Interviewer: The target is a Bacteroidota NUDIX hydrolase, or possibly one domain of it: MKLFLSILLFSFFQYTSAQSVNEIQIFNRLIFQNSNNEILVVKIKNTDFWVTPGLYQNSEQTMRQGLDSIAMTYGIKIKELKLNGIFTLNRELNNKKSTSIRNIFTATYPGGKLKTPEIIEKTKWVEIDEALTIISFPHINLMLDKVMKEDNKVWGGSLLQFRDNGSWKSKITEEFYELSVICK

The starting minibinder is: RRRRRSDDDEEDDERALRIARRLARAAARGDADRARRILRRHGSLLADSLERFLLGNGAYDRAGEIVRAVMRAYRVRKEPLPDDFFILIQLFYD

Predicted structure:
Amino acid sequence: MKLFLSILLFSFFQYTSAQSVNEIQIFNRLIFQNSNNEILVVKIKNTDFWVTPGLYQNSEQTMRQGLDSIAMTYGIKIKELKLNGIFTLNRELNNKKSTSIRNIFTATYPGGKLKTPEIIEKTKWVEIDEALTIISFPHINLMLDKVMKEDNKVWGGSLLQFRDNGSWKSKITEEFYELSVICK
Amino acid sequence: RRRRRSDDDEEDDERALRIARRLARAAARGDADRARRILRRHGSLLADSLERFLLGNGAYDRAGEIVRAVMRAYRVRKEPLPDDFFILIQLFYD
């Protein structure tokens, strides 16, 4: 009995470990666009990093609830939400790999006065080409360069983020392809 | 007895989170000397756990706890981030 019980417990632990090993995180990036075809870029407090709004998907919120919650921290109620891209981002650091899915959503900014969330130092509206010079992360710039310039489509693709000569680099590892056309 | 490396990592991760909370409290009080001592003594433990959280199963809430404690502590100390932390913090914000 004791040996049989030990075998069952060992099998259970192996199953539990296998179930937790390869969870892939989903990051939902939310691009606000105004009537001048500018997008919102934001600087994170206590960093030099410029990004766009977004959040990791979590088990406490649906995807829409999460997007709405982030928009509200900027004082925005989302009215026209669109999916413009779904990308795989692989990362390499110290011979380790991880994977995340990067969803790119766009939403129309209705105008009015923005709120600045507590974790954000400042916000700026910029044209897409200027945004690509401000945003601190190359994979974001590669995705936005396609998604915002061909915004009548839903794009797919894959990227690799890695260290090279003391900085983060990214490259396209699967050529971007059209998943769908956005009809109006 | 078999998964010793993974069990050791879990123990280290729990300890790193407790240390991050101590660091956050010191930073919140503006206690630069205590923040400096914690980082000097436990910096590699914090960095190792942060890397596991970011590159493992995406434990981004736990990663965020370490990142915020470290960022505030380095600002209170008015010192630049060590390269090892800067690399990992970039991954957290991307």

Designer: All structures and effects here come from computational predictions assessed at the interface, not from measurements.

Interviewer: What does p.Leu55Ala/p.Asn57Asp do to the starting binder?

Designer: It ranks lower, so the start remains our template. Leu55, in helix 2, rests against target Leu93, a contact the shorter alanine cannot hold. Loop position 57 only grazes the target either way. Binder Glu51 also loses its salt bridge to target Lys96.

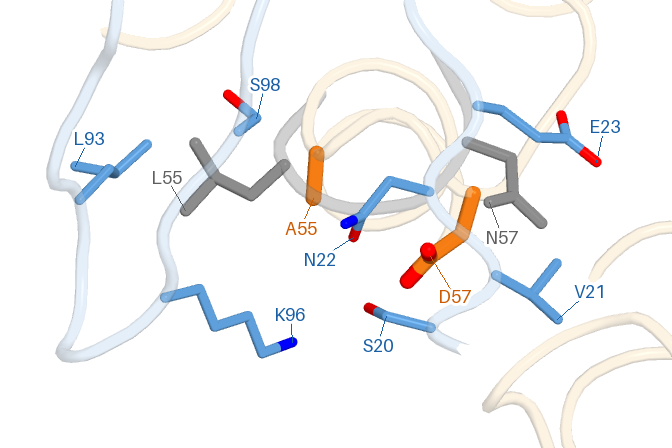
Mutations p.Leu55Ala/p.Asn57Asp near target Glu23, Leu93 and Lys96, with old side chains gray, new ones orange and target residues blue. Each close-up shows one of several predicted models, with close polar atoms joined by dashes; the text counts only contacts that most of the models share.

Interviewer: And p.Glu51Val/p.Tyr93Phe?

Designer: This ranks lower, with no reliable placement of the binder. Valine cannot reproduce Glu51's polar bonds to target Asn94 and Lys96. Phenylalanine removes the hydroxyl from helix 4's Tyr93, which lies against target Ile44, Thr47, Phe49 and Phe137. Either change could be responsible.

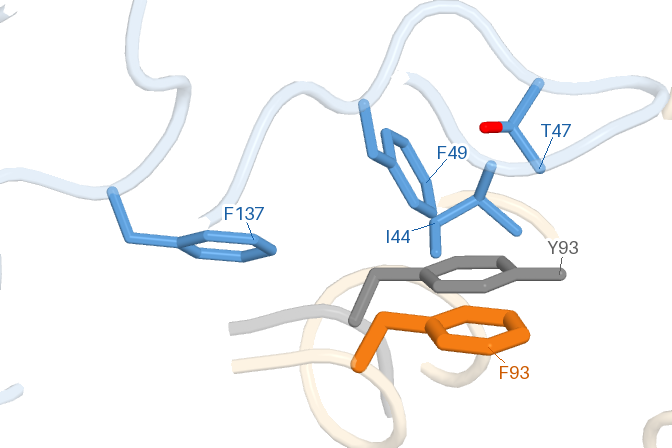
Mutation p.Tyr93Phe with target Ile44, Thr47, Phe49 and Phe137.

Interviewer: What about p.Leu55Met/p.Arg75Glu?

Designer: The mutant is predicted to bind more tightly and becomes the template. Where leucine meets only target Leu93, the longer, flexible methionine also reaches Arg91, Glu92, Lys96 and Lys97. In helix 3, Glu75 gives up arginine's hydrogen bond to target Asn46. Methionine's wider reach seems the likelier benefit, though neither mutation is isolated.

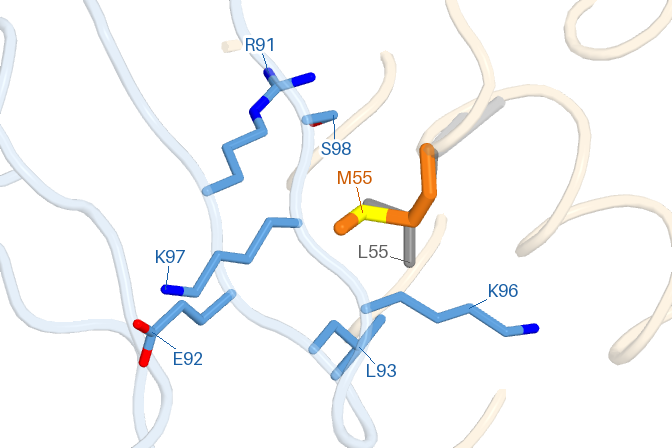
Mutation p.Leu55Met beside target Arg91, Leu93, Lys96 and Lys97.

Interviewer: How does p.Arg52His fare?

Designer: Its rank is essentially unchanged, and the template stays. Arg52, in helix 2, only brushes target Lys96, and histidine makes no lasting contact, so there is probably little to lose.

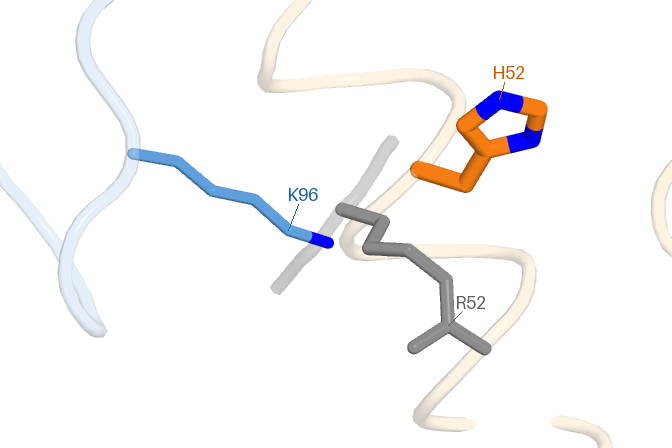
Mutation p.Arg52His near target Lys96.

Interviewer: What happens with p.Gln90Glu/p.Leu91Trp in helix 4?

Designer: The modelled interaction gets weaker. Glu90 keeps glutamine's contacts and adds a salt bridge to target Arg163. However, Trp91 loses leucine's packing against target Trp168 and its backbone hydrogen bond to Arg91. It meets target Leu93 instead, while binder Met55 loses that residue, suggesting that the bulky ring crowds its neighbour out.

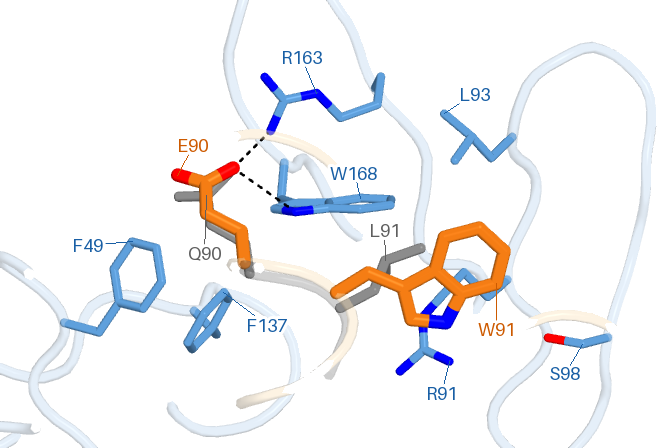
Mutations p.Gln90Glu/p.Leu91Trp among target Arg91, Leu93, Arg163 and Trp168.

Interviewer: And p.Leu54Phe/p.Tyr60His?

Designer: This ranks higher and is the new template. Leu54 hardly reaches the target, whereas Phe54 lies against target Tyr56 and makes a backbone hydrogen bond to Ser98. Loop residue 60 lets go of Tyr56, while binder Phe53 now settles against it and target Gln25. The aromatic pair in helix 2 may cover this patch better than the loop tyrosine does.

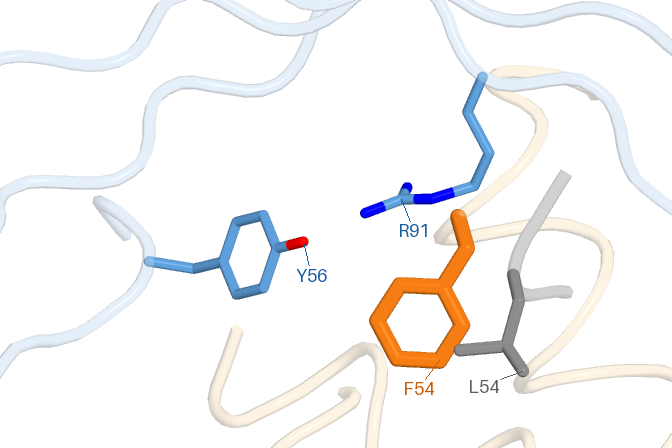
Mutation p.Leu54Phe with target Tyr56 and Arg91.

Interviewer: What comes of p.Phe53Tyr/p.Phe86Pro?

Designer: Predicted binding is weaker. Tyr53 still lies against target Gln25 and Tyr56, but proline surrenders most of Phe86's contact with target Thr47 and Phe49. Proline also lacks a backbone hydrogen-bond donor and may disturb helix 4, making it the likelier culprit.

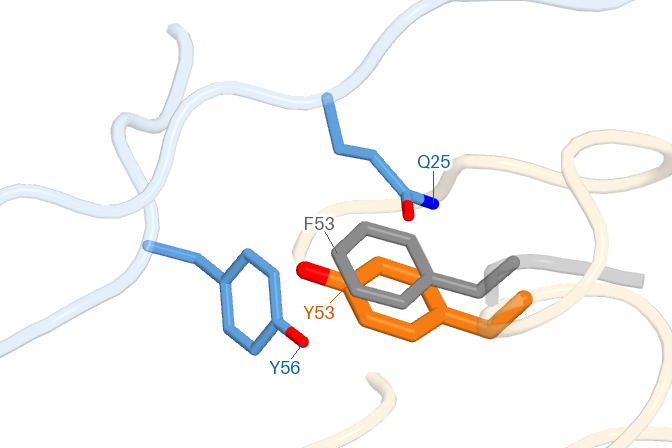
Mutation p.Phe53Tyr beside target Gln25 and Tyr56.

Interviewer: What about p.Asp94Gly, at the binder's C-terminus?

Designer: The modelled interaction gets stronger, and this mutant becomes the template. Glycine keeps the backbone hydrogen bonds to target Arg29, Arg102 and His139. It loses aspartate's salt bridges to Arg91 and Arg102, its hydrogen bond to Gln161, and its packing against Phe137 and His139. Those losses don't explain the gain. Perhaps the terminal carboxylate sits more comfortably in this basic pocket without a side chain.

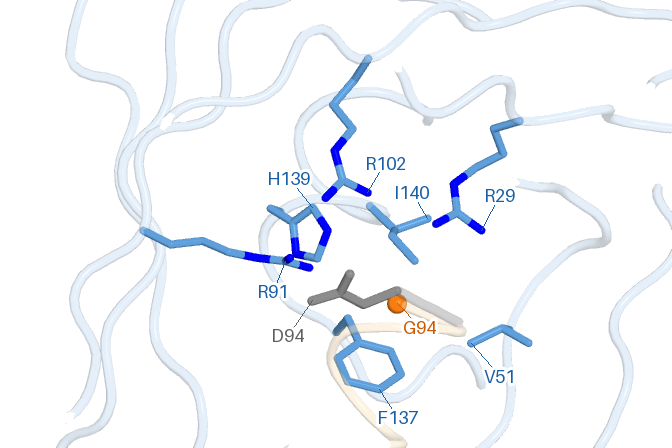
Mutation p.Asp94Gly among target Arg29, Arg91, Arg102 and His139.

Interviewer: And p.Ile89Val/p.Gly94Val?

Designer: That ranks far lower. Position 89, in helix 4, loses only a glancing contact with target Phe49. Val94 keeps the backbone bonds and adds contact with target Phe137 and His139. Its branched side chain may strain the terminus, but the paired mutation leaves that uncertain.

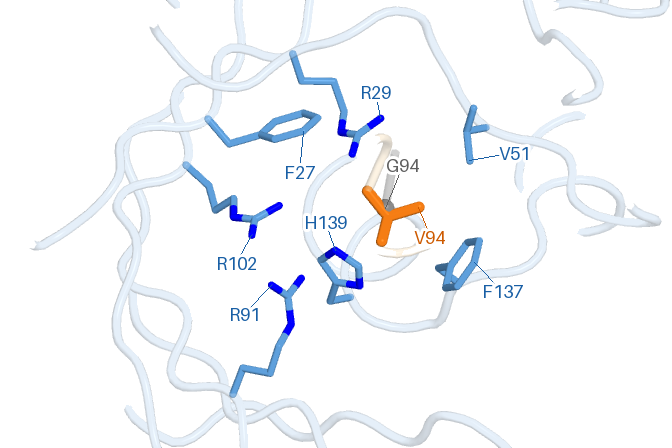
Mutation p.Gly94Val with target Arg29, Arg102, Phe137 and His139.

Interviewer: How about p.Glu51Lys/p.Gly94Asp?

Designer: It is predicted to bind more weakly. Asp94 regains its old contacts, yet aspartate already ranks below glycine here. Lys51 reverses a charge and loses the salt bridge to target Lys96, which may add to the cost.

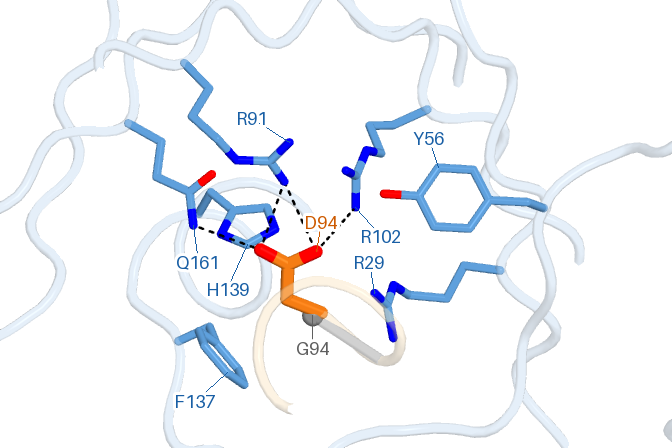
Mutation p.Gly94Asp with target Arg29, Arg91, Arg102 and Gln161.

Interviewer: What does p.Arg68Ile/p.Gln90Glu do?

Designer: It ranks about level, so the template stands. In helix 3, Ile68 reaches target Ile119, where arginine has no stable contact. Glu90 again pairs with target Arg163 and keeps the hydrogen bond to Trp168. Glutamate thus looks tolerable, which casts more suspicion on Trp91 in the earlier mutant.

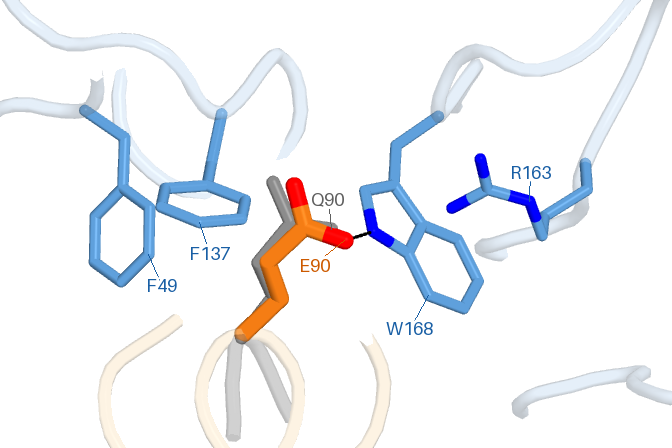
Mutation p.Gln90Glu with target Phe49, Arg163 and Trp168.

Interviewer: And p.Met55Lys/p.Gln90Ile?

Designer: The modelled interaction weakens. Lys55 gains a backbone hydrogen bond to target Asn22, but loses methionine's contacts with Leu93, Lys97 and Ser98 and puts a positive charge beside Lys96. Ile90 still fits against target Phe49 and Phe137, but its side chain cannot hydrogen-bond to Trp168. Both mutations plausibly hurt.

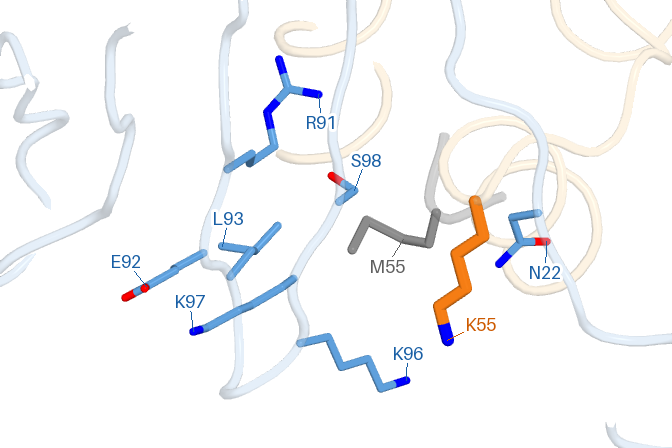
Mutation p.Met55Lys near target Asn22, Leu93, Lys96 and Lys97.

Interviewer: What follows from p.Phe53Gly/p.Met71Tyr?

Designer: Predicted binding is much weaker. Gly53 keeps the backbone bond to target Gln25 but has no ring to lay against Gln25 and Tyr56, and it may loosen helix 2. In helix 3, Tyr71 retains methionine's contact with target Ile44 and adds a hydrogen bond to the Lys45 backbone. The missing ring is the more obvious suspect.

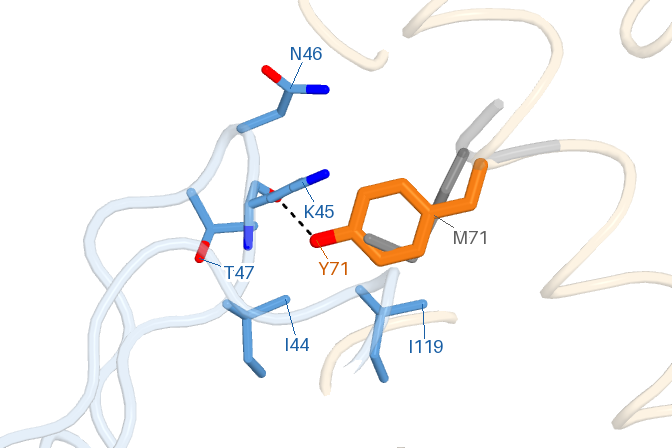
Mutation p.Met71Tyr beside target Ile44 and Lys45.

Interviewer: What about p.Glu75Ser?

Designer: It ranks lower. In the current template Glu75 rests against target Asn46, which serine scarcely reaches, so side-chain length probably helps here.

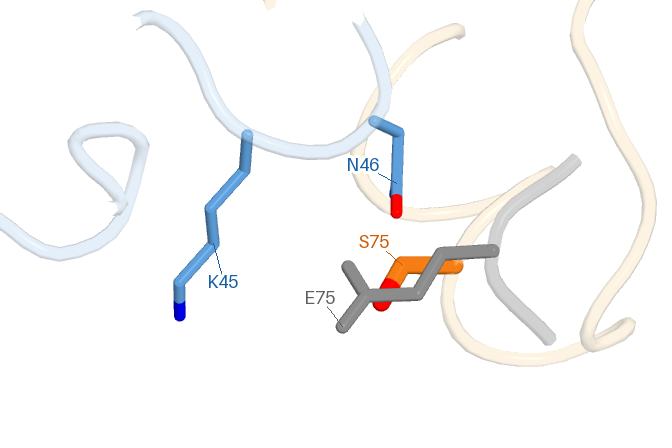
Mutation p.Glu75Ser near target Lys45 and Asn46.

Interviewer: And p.Gly56Met, in the loop after helix 2?

Designer: This mutant is expected to bind more weakly. Gly56 forms a backbone-to-backbone hydrogen bond with target Glu23. Methionine loses it and merely skims Asn22, suggesting that the bond relies on a loop shape that glycine adopts more easily.

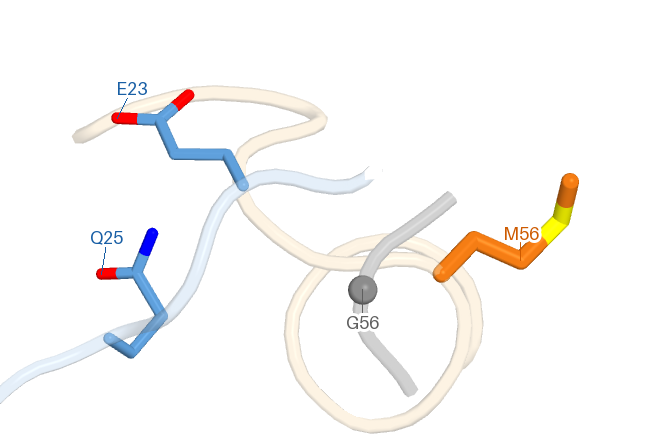
Mutation p.Gly56Met near target Glu23 and Gln25.

Interviewer: How does p.Phe53Asn/p.Gln90Val fare?

Designer: It ranks far lower, and the binder shifts on the target. Asn53 loses hold of target Gln25 and Tyr56, while Val90 keeps its packing but loses the hydrogen bond to target Trp168. Binder Phe54 and Gly56 also lose their backbone bonds. Both mutants lacking a ring at 53 fall steeply, though each carries another change.

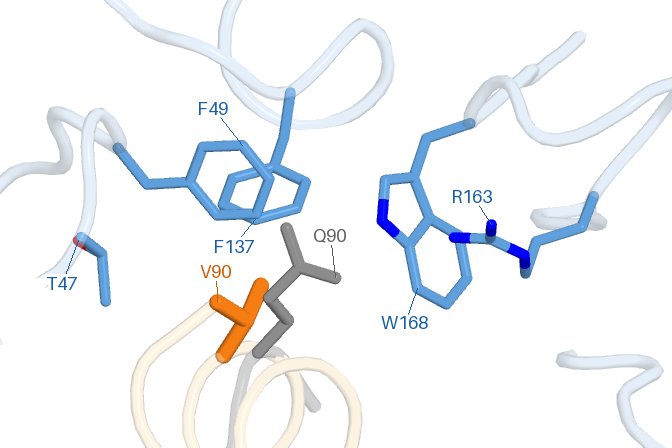
Mutation p.Gln90Val with target Phe49, Phe137 and Trp168.

Interviewer: Which design comes out best overall?

Designer: The template carrying p.Leu54Phe/p.Leu55Met/p.Tyr60His/p.Arg75Glu/p.Asp94Gly. It ranks far above the start, with a confidently predicted interface.

Its sequence is: RRRRRSDDDEEDDERALRIARRLARAAARGDADRARRILRRHGSLLADSLERFFMGNGAHDRAGEIVRAVMRAYEVRKEPLPDDFFILIQLFYG

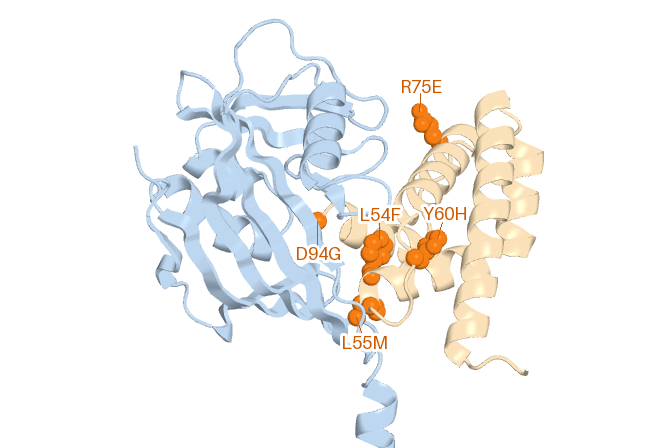
The final complex, with the target pale blue, the binder pale orange and side chains that differ from the start as orange spheres.

Interviewer: So what does this target want from a binder?

Designer: Along helix 2, the predictions favor aromatic rings at 53 and 54 against target Tyr56, methionine at 55 across the Leu93 to Ser98 stretch, and an acid at 51 facing Lys96. Glycine at 56 preserves the backbone bond to target Glu23, and Glu75 outdoes serine beside target Asn46.

In helix 4, they favor keeping Phe86 and Tyr93 against target Phe49, and Leu91 against target Arg91 and Trp168. Position 90 appears to want glutamine or glutamate, either of which can hydrogen-bond to Trp168. The chain does best ending in glycine, its backbone held by target Arg29, Arg102 and His139.

They disfavor a bulkier residue at 56, aspartate or valine at 94, lysine near target Lys96, proline at 86, tryptophan at 91 and losing the ring at 53. Much of this rests on paired mutations, so the evidence is cleanest at 56, 75 and 94. Extra contacts, even salt bridges, do not guarantee tighter predicted binding.